Fitting a nanobody to a charged sheet on a Brevibacillus protein

Exposed beta strands pose an awkward chemical problem when greasy side chains lie among glutamates and lysines: a binder has to cover the grease without stranding the charges. This site, on a Brevibacillus protein with a bacterial spore germination immunoglobulin-like domain, presented that mixture. All structures and outcomes here were predicted by a model, and none was measured in an assay.

The target sequence: MKEDSQQAFRDVKVAESTVTYTVTGKASVFEGTYQYAVKQNGKVVAEGFGTASKGGPEWGTFTQKITIPSSKLTKNQPLTVELFEIDQESGEMKNKMVLPLK

The starting nanobody: QVQLVESGGGLVQAGGSLRLSCAASGYTLSDFQVGWFRQAPGKEREGVAAMFALDGSTLYADSVKGRFTISRDKGKNTVYLQMDSLKPEDTATYYCAAMDIDGDDKRYKHWGQGTQVTVSS

The predicted pose of the binder on its target:
Amino acid sequence: MKEDSQQAFRDVKVAESTVTYTVTGKASVFEGTYQYAVKQNGKVVAEGFGTASKGGPEWGTFTQKITIPSSKLTKNQPLTVELFEIDQESGEMKNKMVLPLK
Amino acid sequence: QVQLVESGGGLVQAGGSLRLSCAASGYTLSDFQVGWFRQAPGKEREGVAAMFALDGSTLYADSVKGRFTISRDKGKNTVYLQMDSLKPEDTATYYCAAMDIDGDDKRYKHWGQGTQVTVSS
């Protein structure tokens, strides 16, 4: 490490402020729209939606970037993503997949 | 317990505007995904708009994009649906509904009683 001037700077810290995950795959969902929720210890720390390239019954591709503030995460605890769709008539969850993120 | 009460419905001519309100009690709306749904006579209920709890991002049905806007006022614990450029096809009973984001069973569990919107030509 190159020595920095200690006469001008003191107690300097660098910390990661966000963590980003990329989730890719194929989906067969109504109008291509899916939702996601990232959970840790029973709490949702990120949520949103995305759109696959095609709607059901066809299979479309999707790429979902999920950015989470590091302050919302607890070290050494499991982190999962839930992918699901909400039935627009009933408001009920239709399909659900749960994946570890780490 | 969460309770939701819609208001602001009425009769309006095509091309007009209405603003629906959904007042909540029992919980803070910022802990819930809130959605607007509608049901026209003889048709299945359909989702219209949703607002995500954590960042306030929004999702709209294609049939209302560019015309309807969901928003919230955290101070009043109220979610709104601004409906512009109304068409006779928008005639329906409008419901607000809320989903607890932390639940494993992702469903809109809490529903209001509905408010009628009628758009005449």

Numbering runs sequentially along each chain, not by an antibody scheme. Each round made replacements in the nanobody and was compared with the reference, the best design up to then.

Round 1 made D104S in CDR3, which was predicted to be strongly deleterious. The aspartate had formed a salt bridge with target K39, and its backbone had hydrogen bonded to target K96. The serine variant could not be placed reliably, suggesting that the charge mattered despite the target's nearby E82.

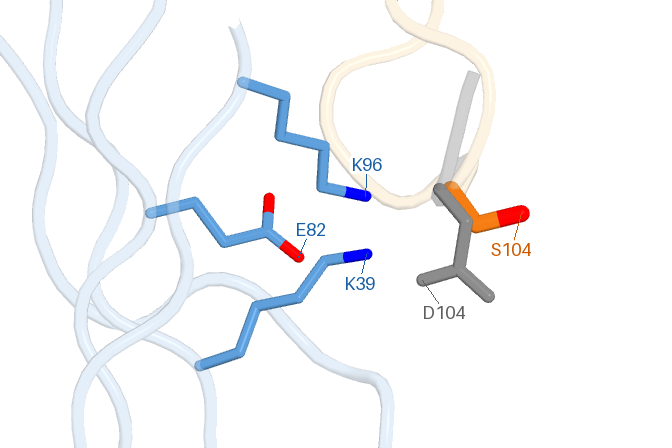
D104S beside target K39, E82 and K96, with the old side chain gray, the new one orange and target residues blue, as in all close-ups. Throughout, dashed lines are the polar contacts of just the one model drawn; a bond that most other predictions lack is treated as absent in the text.

Round 2 combined F52T in CDR2 with K106Y and R107E in CDR3, and the modelled interaction got stronger. T52 touched target E47 and F49, covering less than phenylalanine had. Y106 traded a salt bridge to target E82 for hydrogen bonds to E82 and K39, and spread onto A37 and K96. E107 gave up a salt bridge to target E92 and put like charges together. No replacement could be credited alone, and all three entered the reference.

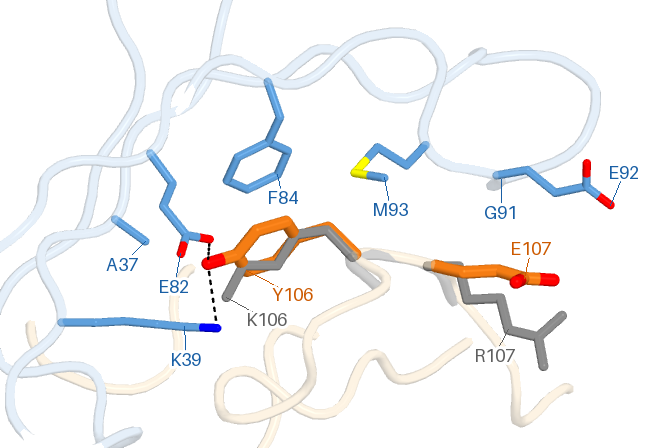
K106Y and R107E with target K39, E82, F84, E92 and M93.

In round 3, A50F and T52N in CDR2 plus I101F in CDR3 made binding less likely, by the model. F50 added contact with target Q88, N52 kept threonine's partners, and F101 reached beyond target V44 to A37, E47 and F84. Binder L54, however, lost target V44 and V45, so the added bulk may have disturbed the neighboring fit.

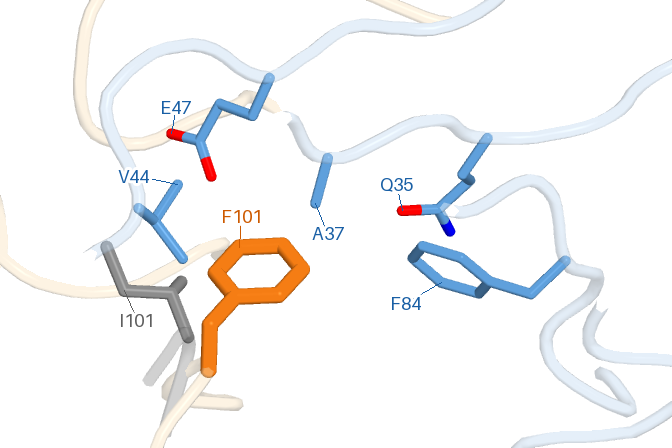
I101F with target A37, V44, E47 and F84.

Round 4 paired T52E with A53G, and the modelled interaction got much weaker. Both old residues had met target E47, A53 through its backbone, and no dependable arrangement emerged without them. Glutamate may have repelled E47, or glycine may have loosened CDR2.

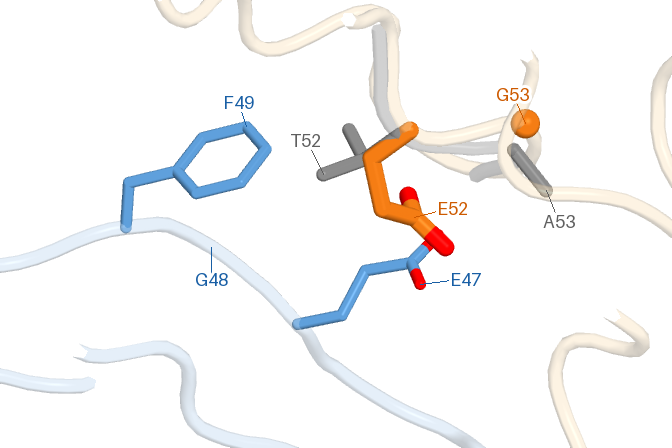
T52E and A53G laid onto the reference pose, near target E47, G48 and F49.

Round 5 brought Y106F, E107L and Y108I, together predicted to be highly deleterious. They removed the hydroxyl available to target K39 and E82, the acid beside E92, and the ring lying against I86 and G91. The model could not settle on a complex, leaving the cause unresolved.

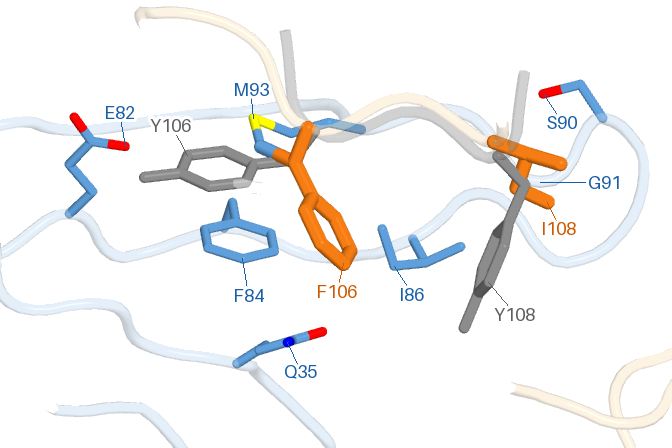
Y106F and Y108I with target E82, F84, I86, G91 and M93.

Round 6 tried Y106I alone, and binding became far less likely, by the model. Isoleucine kept contact with target F84 and the backbone bond to M93, but lost the rest, including the hydrogen bonds to K39 and E82. The position seemed to need reach and a polar tip.

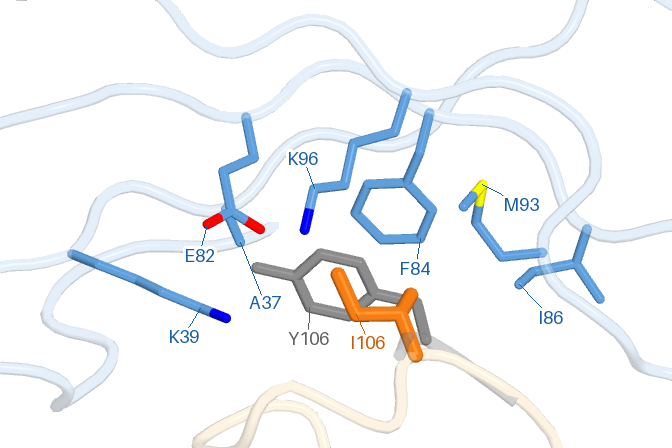
Y106I with target K39, E82, F84, M93 and K96.

Round 7 joined Q33H in CDR1 to T52N and L59N in CDR2, greatly weakening the modelled interaction. Binder Q33 had hydrogen bonded to target Q35, T52 had touched E47 and F49, and L59 had covered target T33 and F49. Losing that nonpolar cover may have hurt, but the variant's placement was too uncertain to tell.

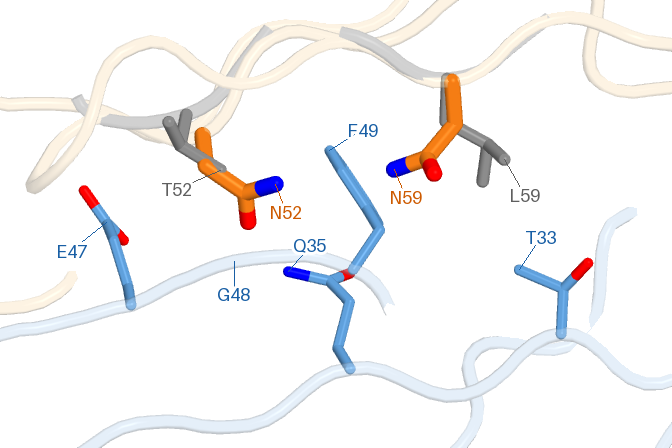
T52N and L59N laid onto the reference pose, near target T33, E47 and F49.

In round 8, Q33M, L54R and I101Y were predicted to be strongly deleterious. M33 exchanged the hydrogen bond to target Q35 for nonpolar contact with Q35 and F49. R54 gained a salt bridge to target E47 but left V45 and A46. Y101 also reached E47, while binder D102 lost its bond to the V44 backbone. The new salt bridge apparently did not repay these losses.

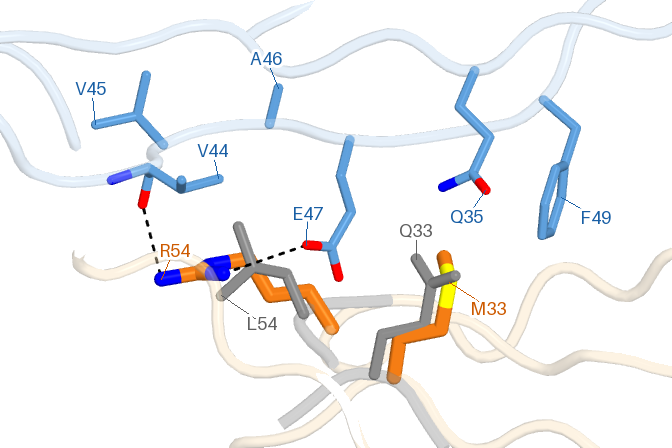
L54R and Q33M with target Q35, V44, V45, A46, E47 and F49.

Round 9 made A53R and G103T, which were predicted to be neutral, so the reference stayed. The positions kept their hydrogen bonds to target E47 and K39, respectively. Both bonds used the binder's backbone, which probably explained the tolerance.

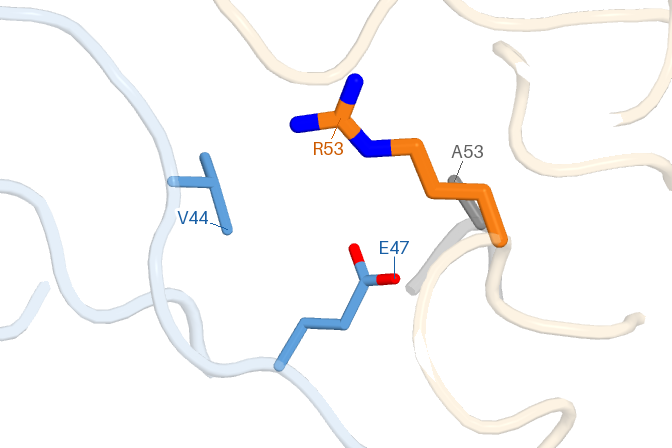
A53R with target V44 and E47.

With T58N and Y106R in round 10, the modelled interaction got weaker. Position 58 only grazed target F49 before and after. R106 formed a salt bridge with target E82, but lost contact with A37 and K96 and put positive charge near K39, a plausible cost.

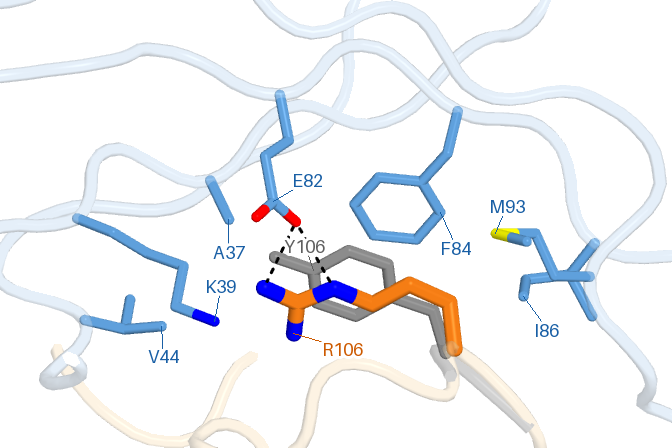
Y106R with target A37, K39, E82, F84 and M93.

Round 11 tested E107Q, which left predicted binding about the same and was not kept. Glutamine still rested against target E92, without the like charge, suggesting that this repulsion had cost little.

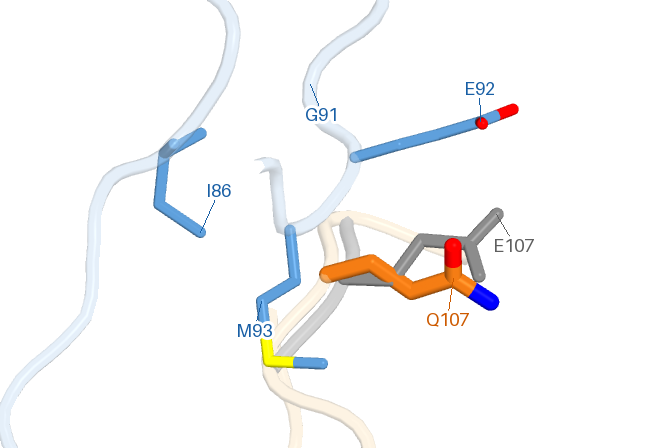
E107Q with target I86, G91, E92 and M93.

Round 12 introduced A50H, which was predicted to be beneficial. Histidine preserved alanine's contact with target F49 and added a hydrogen bond to Q88. A ring with polar nitrogens appeared to suit a spot between an aromatic and an amide, and H50 joined the reference.

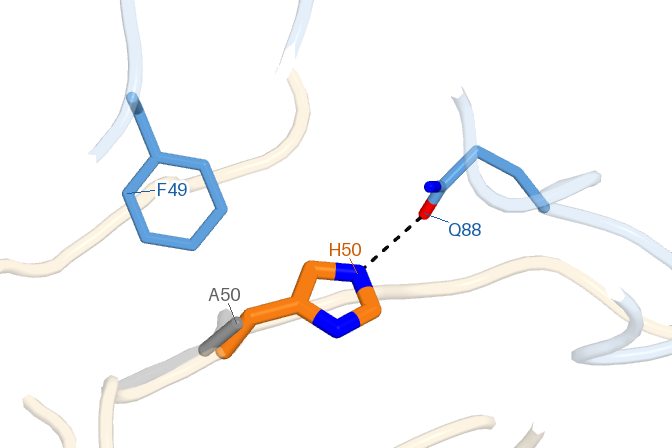
A50H with target F49 and Q88.

Round 13 combined H50A, L54R and G103D, making binding less likely, by the model. A50 lost the bond to target Q88, and D103 kept the backbone bond to K39. R54 hydrogen bonded along the strand but gave up leucine's snug fit over target V44 through E47. Binder D55 gained bonds to E47, apparently too little compensation.

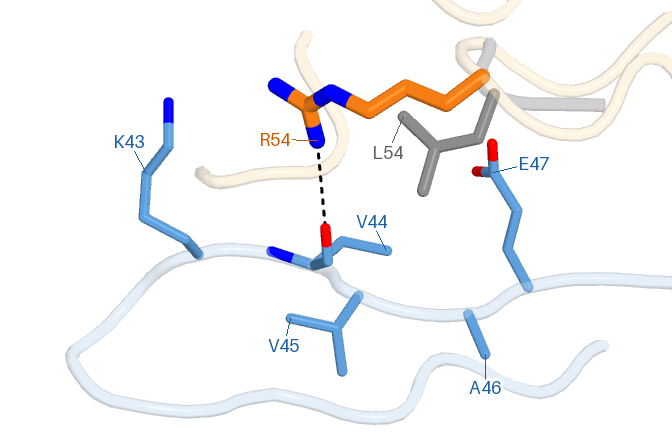
L54R with target V44, V45, A46 and E47.

T52N, on its own in round 14, was predicted to be deleterious. Asparagine touched target E47 and F49 just as threonine had, so the contacts did not explain the drop.

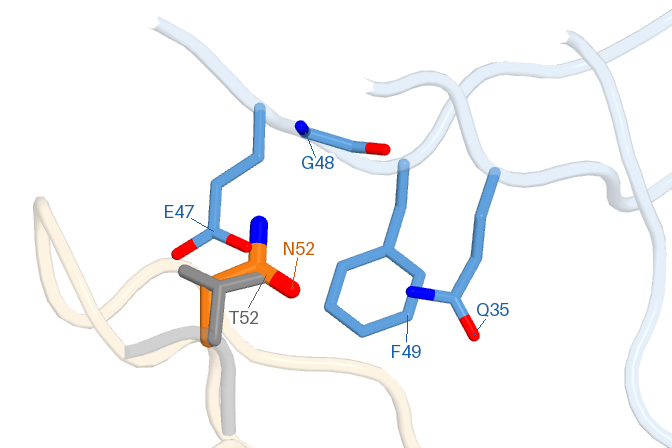
T52N with target E47, G48 and F49.

Round 15 paired Y106K with E107G, and the modelled interaction got stronger. The restored lysine covered less surface than tyrosine but regained the salt bridge to target E82, keeping F84 and M93. Glycine removed the acid beside target E92 and only brushed the surface. Binder D102 also gained a salt bridge to target K43 and took over the backbone bond to K39 from G103. The loop may have settled differently, though neither replacement was isolated. Both entered the reference.

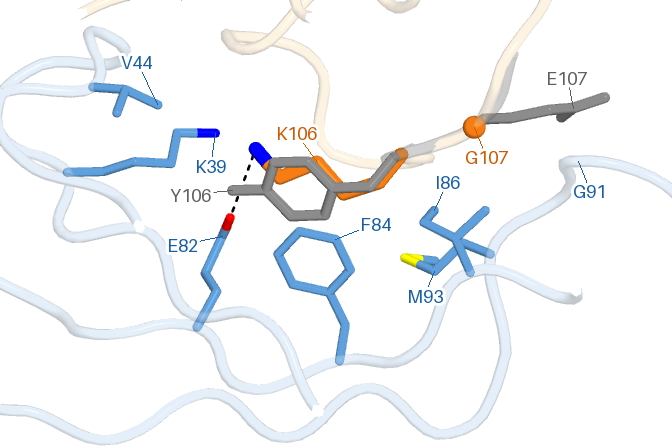
Y106K and E107G with target K39, E82, F84, G91 and M93.

Round 16 made T52H, and the design was much less likely to bind, by the model. Histidine kept target E47 and F49 and added hydrogen bonds to the G48 and F49 backbone. These gains did not account for the outcome.

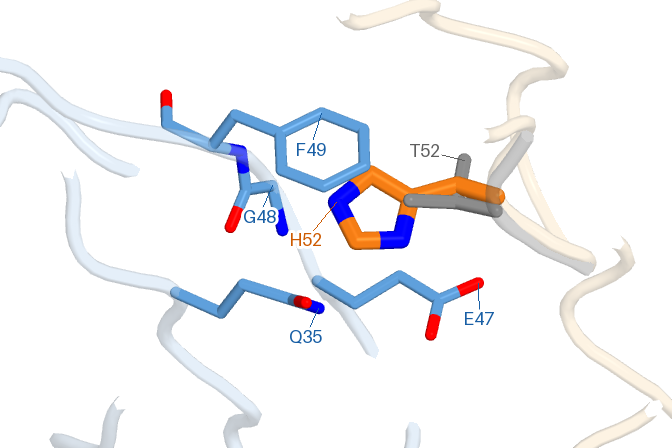
T52H with target E47, G48 and F49.

In round 17, L54F, I101L and D104R greatly weakened the modelled interaction. F54 lost target V45 and A46, and L101 shifted from V44 to F84. R104 lost the K39 salt bridge and found no lasting partner. That echoed round 1, although the other replacements could have contributed.

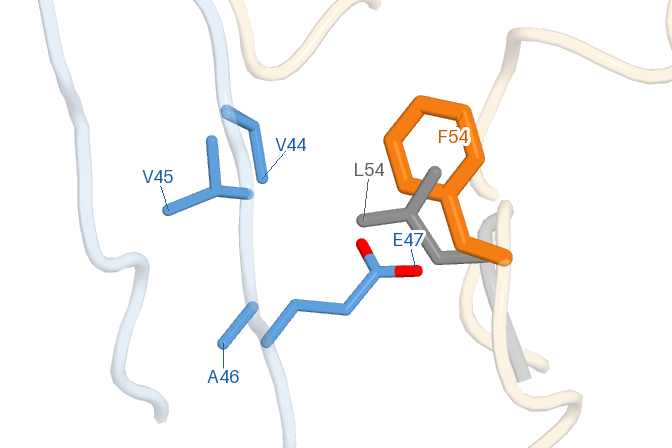
L54F with target V44, V45, A46 and E47.

The best design came from round 15. It differed from the start by A50H, F52T and R107G, and was predicted to be far more likely to bind, with a confidently modelled interface.

Its sequence: QVQLVESGGGLVQAGGSLRLSCAASGYTLSDFQVGWFRQAPGKEREGVAHMTALDGSTLYADSVKGRFTISRDKGKNTVYLQMDSLKPEDTATYYCAAMDIDGDDKGYKHWGQGTQVTVSS

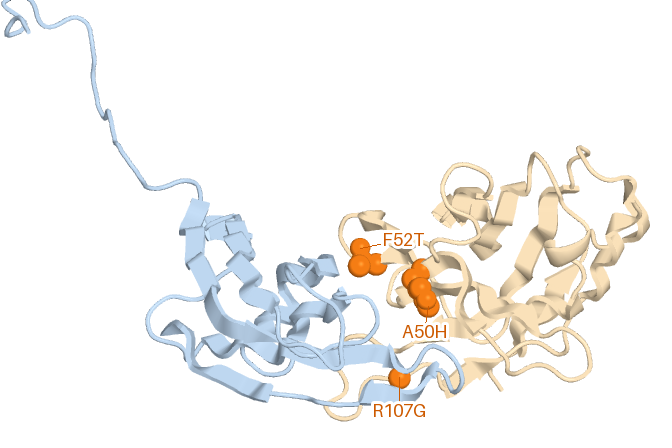
The final complex, with the target pale blue, the binder pale orange and side chains that differ from the start as orange spheres.

The predictions favored a CDR3 that answered the target's charges: an acid at 104 for K39, D102 for K43, and a long, polar-tipped residue at 106 to cross F84 and M93 and reach E82. Lysine with G107 did best there, and Y108 covered target I86 and G91. In CDR2, they favored histidine at 50 for target F49 and Q88, threonine at 52, and leucines at 54 and 59 over the strands. Binder Q33 paired with target Q35, while the framework held the target loop from Q88 to G91.

Positions 53 and 103 looked more forgiving. The predictions argued against losing the acid at 104, isoleucine at 106, and asparagine or histidine at 52. Larger residues at 54 or 101 also fared poorly, though they were only tried in combinations. Extra contacts alone were no guide to stronger predicted binding.